# Supplementary note: nanobody edits against an HNH endonuclease signature motif containing protein

## Sequences

The target is the HNH endonuclease signature motif containing protein from *Weissella paramesenteroides*; the sequence shown may be one domain of it. The binder is a nanobody of 118 residues. Both chains are numbered sequentially, so binder numbers may differ from standard antibody schemes.

Target sequence: MREYDRTQQGSLAYNHKMKEVYKDYNANVRDEDSTMFYASRRWRKLANSVRVSKGYVSDVSRKILSDTDTQVDHVVKRSLLPKSEWYDRDNLWLLSRAEHSIKTNVEKKMLRENRVDELKAMNEEDWQRILKNIMKNR

Starting binder sequence: QVQLQESGGGLVQPGGSLRLSCIASGRTSLILNMGWFRQVPGKERTFVSGIIVVIDFTYYVNSVKGRFTISRDRAKNTVYLQMNSLKPEDTAVYYCAASLIRSRTEYWGQGTQVTVSS

A model of the two together, with the target as the first chain:
Amino acid sequence: MREYDRTQQGSLAYNHKMKEVYKDYNANVRDEDSTMFYASRRWRKLANSVRVSKGYVSDVSRKILSDTDTQVDHVVKRSLLPKSEWYDRDNLWLLSRAEHSIKTNVEKKMLRENRVDELKAMNEEDWQRILKNIMKNR
Amino acid sequence: QVQLQESGGGLVQPGGSLRLSCIASGRTSLILNMGWFRQVPGKERTFVSGIIVVIDFTYYVNSVKGRFTISRDRAKNTVYLQMNSLKPEDTAVYYCAASLIRSRTEYWGQGTQVTVSS
Repeated sequence: MREYDRTQQGSLAYNHKMKEVYKDYNANVRDEDSTMFYASRRWRKLANSVRVSKGYVSDVSRKILSDTDTQVDHVVKRSLLPKSEWYDRDNLWLLSRAEHSIKTNVEKKMLRENRVDELKAMNEEDWQRILKNIMKNR
Repeated sequence: QVQLQESGGGLVQPGGSLRLSCIASGRTSLILNMGWFRQVPGKERTFVSGIIVVIDFTYYVNSVKGRFTISRDRAKNTVYLQMNSLKPEDTAVYYCAASLIRSRTEYWGQGTQVTVSS
């Protein structure tokens, strides 16, 4: 069983260094690298497999989603992981477009605040609690 | 581990106001959610208001919407509950609660009594 339990071992030096890295990475690499990754045959095949295995059911709302409303998402943001982990099915789940958009906005805010270690530690249950509450009360 | 300490309870007349405070200490960077619950003797603890601290998203049980406001002072690791237009049915012990990243344990304060009576 794969465990996404990441303990916070942050140090001031580590956090400062990661801030500099993410600043440059996001500005210069993310758009091109992300486009190529999500267009790849390997990713599209894996994502379709995830949709089918979950019966097109959202992992947050538990409702059946239309094909155009599904988003196969990385529980821990892909750009924070080494490439060897990008295809790990234990880190993939199924969201609606609305749920995915909210998660992305939370991730962006945490990254702007340099909360990388906390973001990498969040698991599926953590995200379900956040997304369910926002969707229910928006 | 996180410790929570409530304050600000007391006796107030119907229509009055109180502000509750909850100071968090310990591993506060791991806090995902904070909120307020209340309990009347002989009944289960019930949800009042919550805040998702990462994005300051606030939410409320219907019976307090428009009367209660949850807010946070990030610098002081403190969550507030401003309670206006208080009614006798708001009388309860109010508990601050927090949940942490990757933890099923909820952390609770000791509670603070709010009494709304003539």

Every structure and every binding outcome described here is computed by a model; none has been measured in the laboratory.

## The site

The nanobody sits on the later part of the target chain, mostly on helices. The surface is mixed. Target residues V106, M110, A121, M122, I130 and I134 offer nonpolar contacts; E113, E118, E125 and D126 carry negative charge; K109, R115 and R129 carry positive charge; N133 and N137 are polar.

In the starting design, CDR1 contributes L32, which packs against D126 and I130. CDR2 contributes I52, V54, I55 and F57, which cover nonpolar parts of the helices, and Y59, which hydrogen-bonds to N133 and packs on N133 and N137. CDR3 contributes I101, R102 and R104, which contact the stretch from E118 to D126. Framework residue R74 forms a salt bridge with E113.

Each round below applies its edits to the working design, meaning the best design up to that point.

## Round 1: I52L + I55L

I52L and I55L, both in CDR2, together give a much poorer predicted binder, and the starting design remains the working design. Before the edits, I52 packs on target residues I130 and I134, while I55 packs on V106, K109 and I134. With both leucines in place, the model no longer settles on a reliable placement. Leucine is as greasy as isoleucine but branches differently, so shape may matter here more than polarity. The round cannot say which edit does the harm.

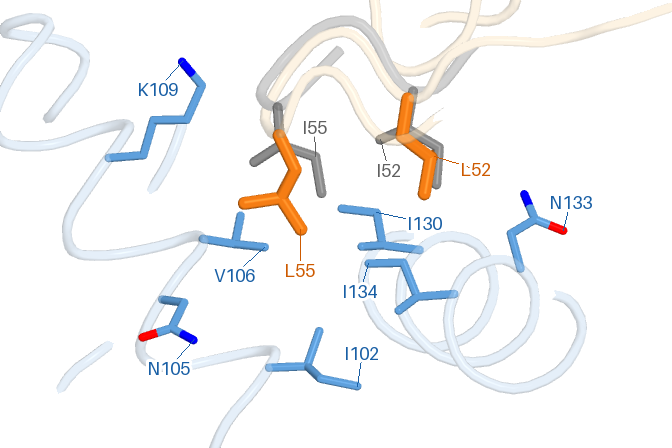
Close-up of I52L + I55L near target residues V106, K109, I130 and I134, with the old side chains in gray, the new ones in orange and the target's residues in blue. Throughout, dashed lines are the polar contacts of just the one model drawn; only those that persist from model to model count as bonds in the text.

## Round 2: E106D

E106D, in CDR3, is a better predicted binder and becomes the working design. E106 has no steady contact with the target. D106 forms a salt bridge with the target's R129, and the modelled pose shifts as well. Both side chains are acidic, so the gain probably comes from where the charge now sits, not from its sign.

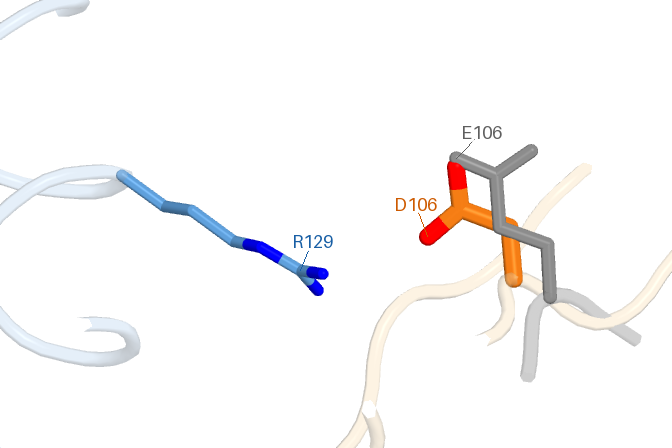
Close-up of E106D and target residue R129.

## Round 3: L32Y

With L32Y, in CDR1, predicted binding is far weaker, and the edit is dropped. L32 in the working design packs on target residues M122 and D126. No dependable pose is predicted for the tyrosine version, so its contacts cannot be read. A plausible reason is size: the bulky ring may not fit the space that leucine fills.

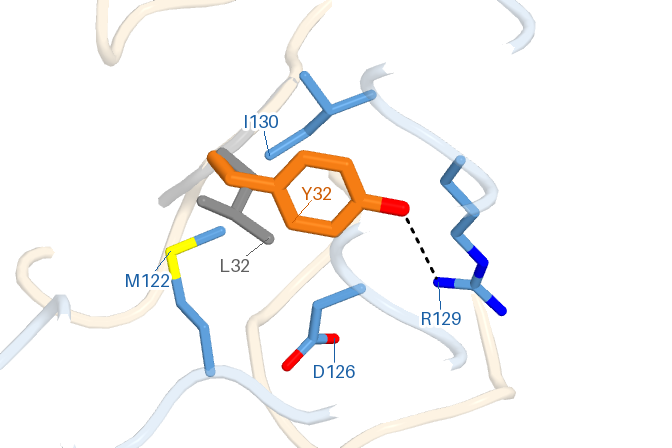
Close-up of L32Y near target residues M122, D126, R129 and I130.

## Round 4: R104W

Predicted affinity falls sharply with R104W, in CDR3, and the working design stays unchanged. By this point R104 only grazes the target's E125 and R129, and the model cannot place the tryptophan version with confidence. The edit removes a positive charge close to E125 and adds a large aromatic ring, but such light contacts do not really account for so large a loss.

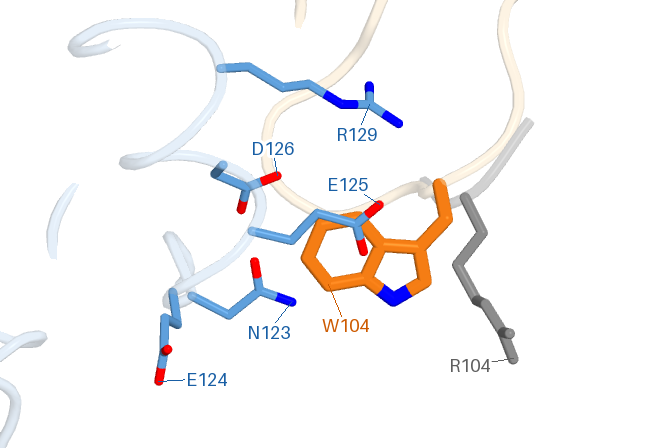
Close-up of R104W, laid onto the earlier design's pose, near target residues E125 and R129.

## Round 5: R102G

R102G, in CDR3, is a poorer predicted binder and is not kept. The arginine side chain hydrogen-bonds to the backbone of the target's A121 and packs on A121 and N123, while the backbone of R102 hydrogen-bonds to D126. Glycine retains only that last bond. The pose also shifts, and the backbone hydrogen bond from S103 to R129 disappears. The likely cost is the missing side chain, since glycine has nothing with which to replace its contacts.

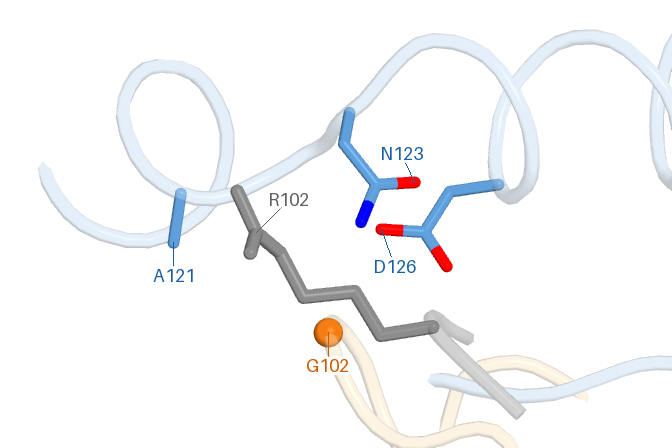
Close-up of R102G near target residues A121, N123 and D126.

## Round 6: L32V + F57L

L32V in CDR1 and F57L in CDR2, made together, are predicted to impair binding severely, so neither is carried forward. L32 packs on M122 and D126 of the target, and F57 on I134 and N137. Both replacements are nonpolar but smaller, which may leave these contacts underfilled. The pose of the double variant is unreliable, and the two effects cannot be separated.

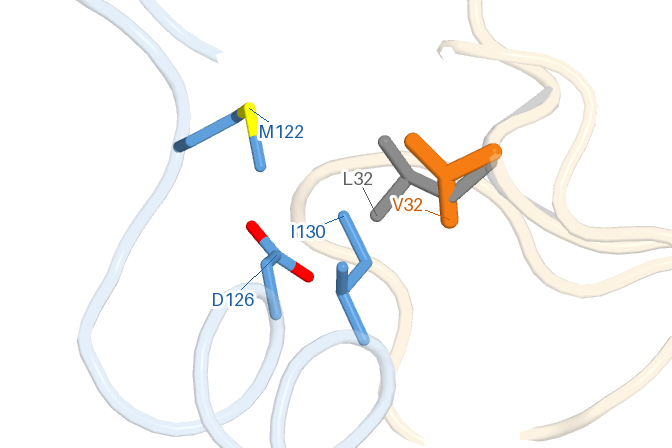
Close-up of L32V, laid onto the earlier design's pose, near target residues M122, D126 and I130.

## Round 7: L32N + I101K

L32N in CDR1 and I101K in CDR3 bring a large predicted loss as a pair, and the working design stands. Before the edits, L32 packs on M122 and D126, and I101 packs on E118, A121 and M122. Afterwards the model offers no trustworthy arrangement. Both edits put polar or charged groups where nonpolar side chains had been, a probable penalty beside M122 and A121. Lysine's opposite charge to E118 evidently does not rescue the pair, though the share of each edit is unknown.

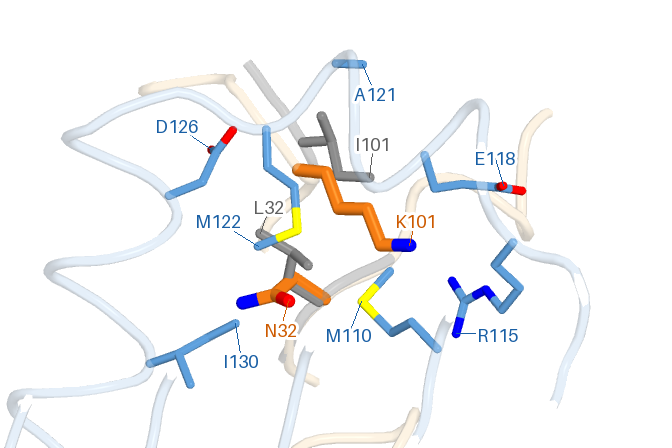
Close-up of L32N + I101K, laid onto the earlier design's pose, near target residues E118, A121, M122 and D126.

## Round 8: Y59R + L100V

Y59R in CDR2 and L100V in CDR3 together make a far poorer predicted binder and are set aside. Y59 hydrogen-bonds to the target's N133 and packs on N133 and N137; L100 has only slight contact with D126 and R129. The variant's binding mode is left uncertain. Losing the tyrosine's more substantial contacts is the likelier cause, but this round alone does not prove it.

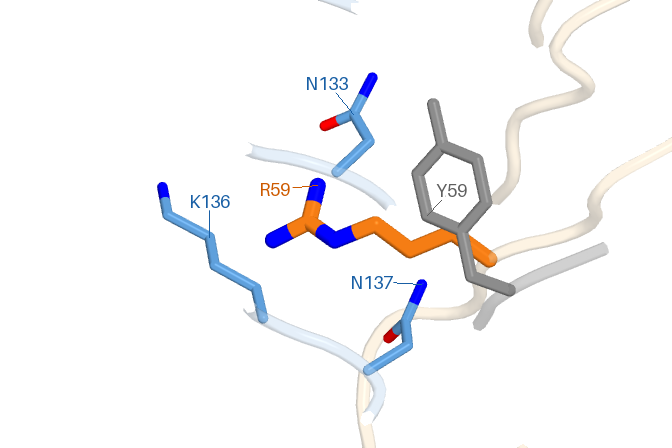
Close-up of Y59R near target residues N133, K136 and N137.

## Round 9: I55V + S99K

I55V in CDR2 and S99K in CDR3 together yield stronger predicted binding, and both enter the working design. The shorter V55 keeps its packing on the target's V106 but loses K109 and I134. S99 merely brushes R129, whereas K99 forms a salt bridge with D126 and packs on R129. Elsewhere, V54 gains a backbone hydrogen bond to K109, and S103 loses its own to R129. The new charge pair with D126 may outweigh the reduced packing at position 55, but the edits are not tested apart.

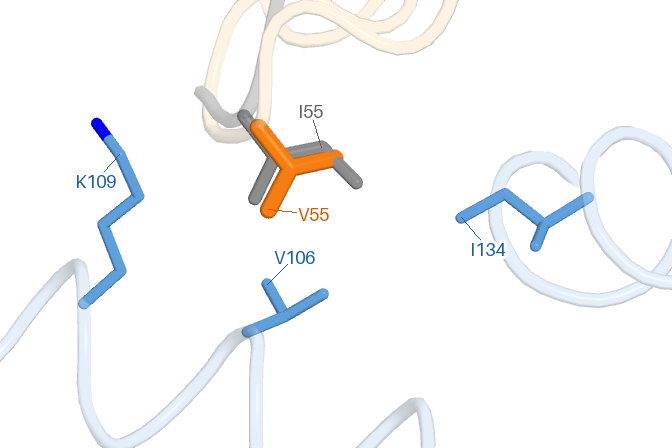
Close-up of I55V near target residues V106, K109 and I134.

## Round 10: Y59F

Y59F, in CDR2, is a much poorer predicted binder, and tyrosine stays. The edit removes little more than the hydroxyl group, leaving the aromatic ring. Y59 hydrogen-bonds to the target's N133 as well as packing on N133 and N137, so the loss of that hydrogen bond is the natural suspect. The phenylalanine version has no firm predicted pose in which to check this.

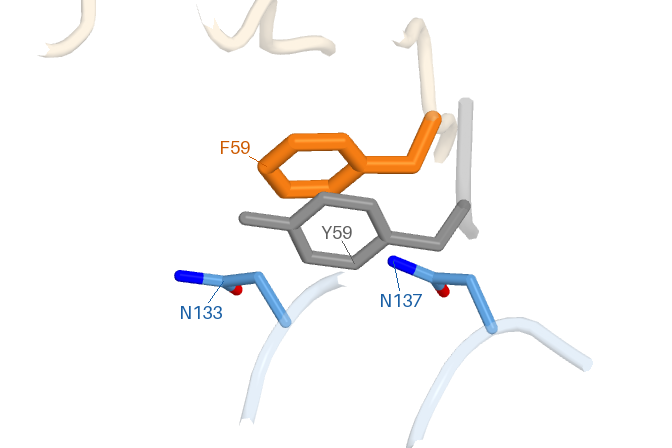
Close-up of Y59F near target residues N133 and N137.

## Round 11: Y59R

Y59R, now on its own, again weakens predicted binding greatly, and the working design is unchanged. The tyrosine's hydrogen bond to N133 and its packing on N133 and N137 are the contacts at stake, and the model finds no stable answer for arginine. Arginine can form hydrogen bonds but has no aromatic ring, and it brings a positive charge. The result shows that this edit is damaging without L100V, though the effect of L100V itself remains unknown.

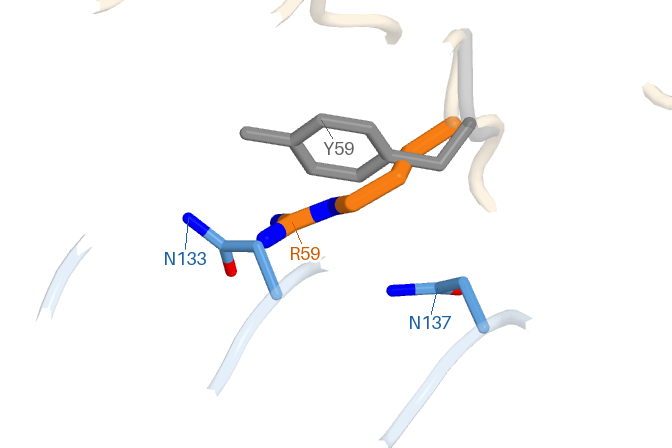
Close-up of Y59R, laid onto the earlier design's pose, near target residues N133 and N137.

## Round 12: I31L + Y59E

For I31L in CDR1 with Y59E in CDR2, predicted affinity decreases steeply, and neither edit is retained. I31 makes only marginal contact with the target's R115, while Y59 has its hydrogen bond to N133 and its packing on N133 and N137. Glutamate supplies a negative charge but no ring. Given the other changes at position 59, Y59E is the more probable culprit; I31L is not isolated, and the new pose is too uncertain to help.

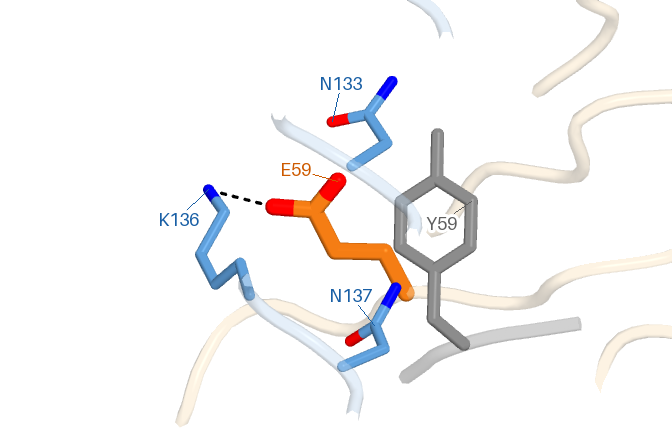
Close-up of Y59E near target residues N133, K136 and N137.

## Round 13: S103I

S103I, in CDR3, gives a predicted loss, and serine is kept. S103 lies at the fringe of the contact with D126, and I103 has no steady contact with the target. Changes elsewhere pull in both directions: R104 gains a salt bridge with E125, while V54 loses its backbone hydrogen bond to K109. These contacts do not clearly explain the outcome.

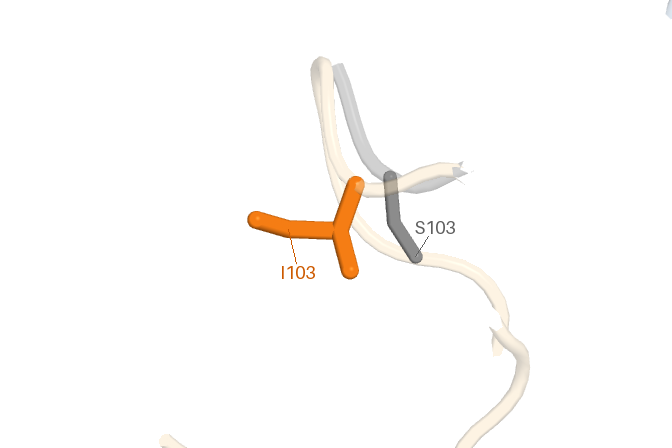
Close-up of S103I, with no target residue close enough to be drawn.

## Round 14: V54D + F57M

V54D and F57M, both in CDR2, are together predicted to impair binding badly, and the working design holds. V54 packs on the target's M110 and makes a backbone hydrogen bond to K109; F57 packs on I134 and N137. One edit places a charge beside nonpolar M110, and the other replaces an aromatic ring with a flexible chain. Either could be costly, but the model gives no clear pose and the round cannot divide the blame.

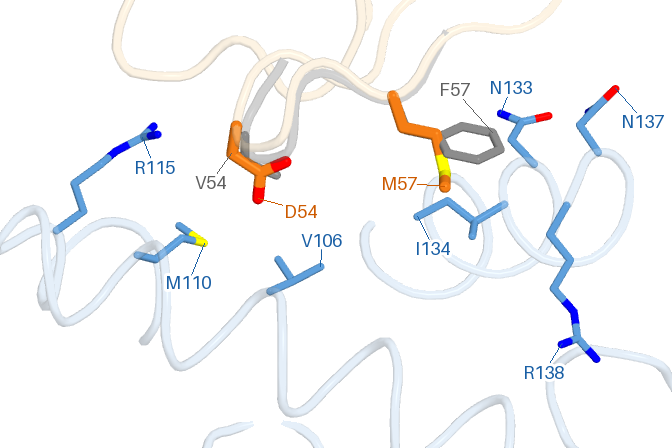
Close-up of V54D + F57M, laid onto the earlier design's pose, near target residues M110, I134 and N137.

## Round 15: L30F

L30F, in CDR1, is a poorer predicted binder and is not adopted. L30 lies only lightly against the target's E118, and F30 packs on it more fully. V55 also gains packing on K109. Against that, S29 loses a backbone hydrogen bond to R115, V54 loses one to K109, L32 no longer packs on M122, and R74 comes near the like-charged R115. The larger ring probably gains its own contact at the expense of its neighbors.

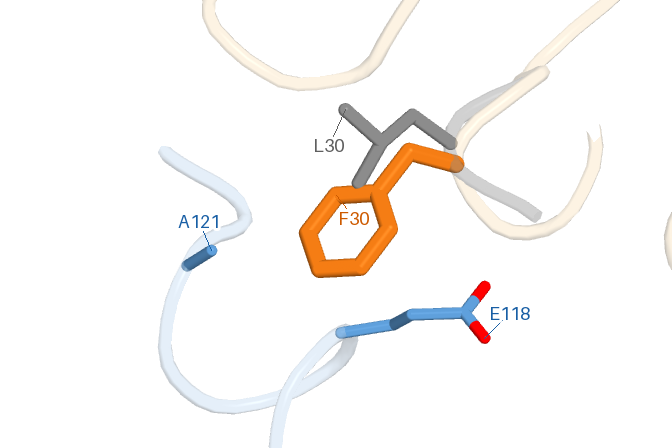
Close-up of L30F near target residues E118 and A121.

## Round 16: T105E

T105E, in CDR3, is a better predicted binder and joins the working design. Neither T105 nor E105 has a steady contact with the target. The edit adds a negative charge, but the contacts offer no explanation for the gain.

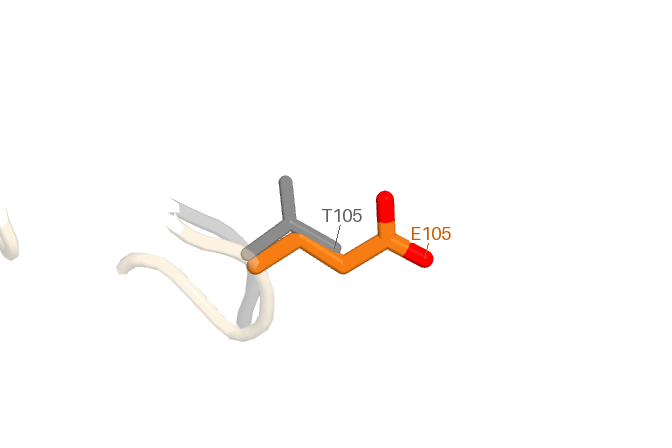
Close-up of T105E, with no target residue close enough to be drawn.

## Round 17: L30I + L32G

L30I and L32G, both in CDR1, together make predicted binding much weaker, and both are rejected. L30 has little contact with E118, whereas L32 packs on M122, D126 and I130 of the target. Glycine has no side chain to fill that space, which is the likelier problem, although L30I is not tested alone. The resulting pose cannot be relied on.

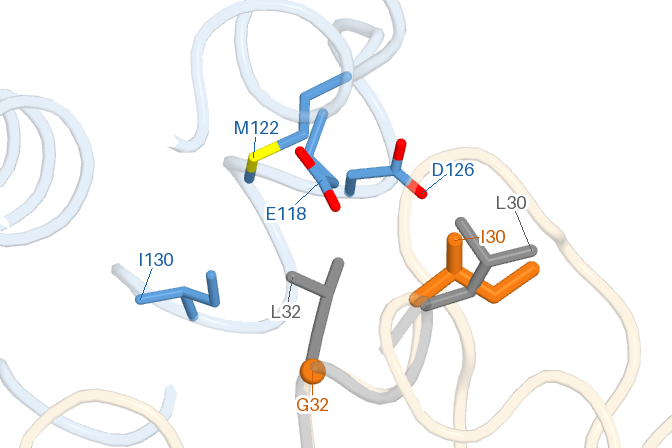
Close-up of L30I + L32G, laid onto the earlier design's pose, near target residues E118, M122, D126 and I130.

## Round 18: L32F

L32F, in CDR1, is a far poorer predicted binder, and leucine remains. L32 packs on target residues M122, D126 and I130. Phenylalanine is also nonpolar, so greasiness alone does not seem to be enough; its larger, flat ring may be a poor fit. No convincing pose emerges to confirm this.

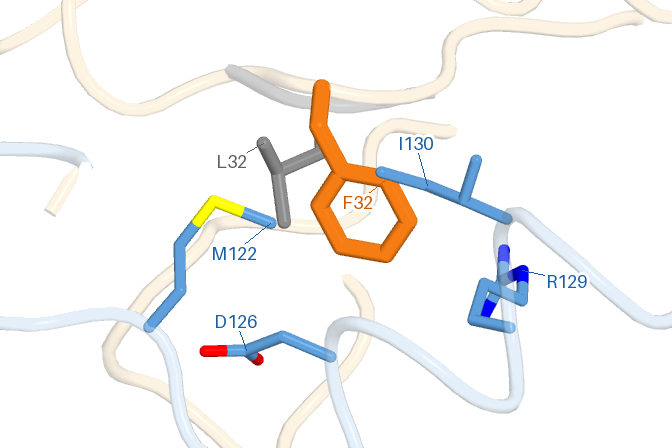
Close-up of L32F, laid onto the earlier design's pose, near target residues M122, D126, R129 and I130.

## The final design

The best design overall is the one reached in round 16. It carries I55V, S99K, T105E and E106D, and is a far better predicted binder than the starting design.

Final binder sequence: QVQLQESGGGLVQPGGSLRLSCIASGRTSLILNMGWFRQVPGKERTFVSGIIVVVDFTYYVNSVKGRFTISRDRAKNTVYLQMNSLKPEDTAVYYCAAKLIRSREDYWGQGTQVTVSS

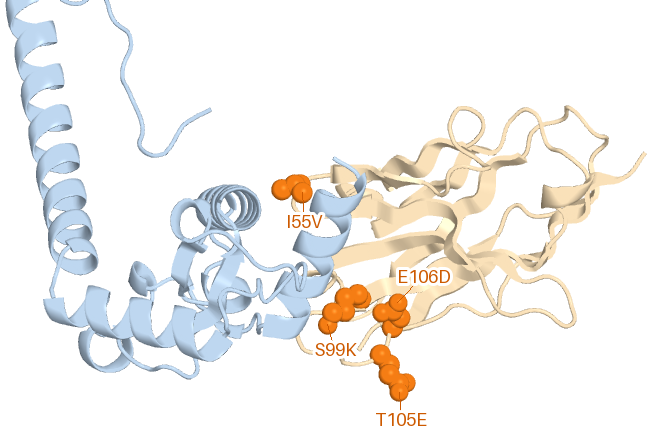
The whole final complex, with the target in pale blue, the binder in pale orange, and the side chains that differ from the start shown as orange spheres.

## What this target wants from a binder

The predictions favor a nonpolar core flanked by well-placed polar and charged contacts. In CDR1, position 32 wants leucine against M122, D126 and I130. Tyrosine and phenylalanine each fail there alone; valine, asparagine and glycine fail in company with other edits. At position 30, phenylalanine is best avoided.

In CDR2, position 59 wants tyrosine, with both its ring and its hydroxyl, facing N133 and N137. Phenylalanine and arginine each fail alone, and glutamate fails alongside I31L. Positions 52, 54 and 57 serve well as isoleucine, valine and phenylalanine against the nonpolar helix surface, but their replacements were tested only in pairs, so that advice is less certain. Valine is acceptable at position 55 in the company of K99.

In CDR3, the predictions favor acidic D106 facing R129 and, more tentatively, basic K99 facing D126. Arginine at position 102 is worth keeping for its side-chain contacts with the A121 region, as is I101 for its nonpolar packing, though the latter was challenged only in a pair. R104 and S103 also look better left alone, and E105 helps for reasons the contacts do not show. The main things to avoid are changing the size or shape of L32, losing any part of Y59, and placing polar groups against the nonpolar patches.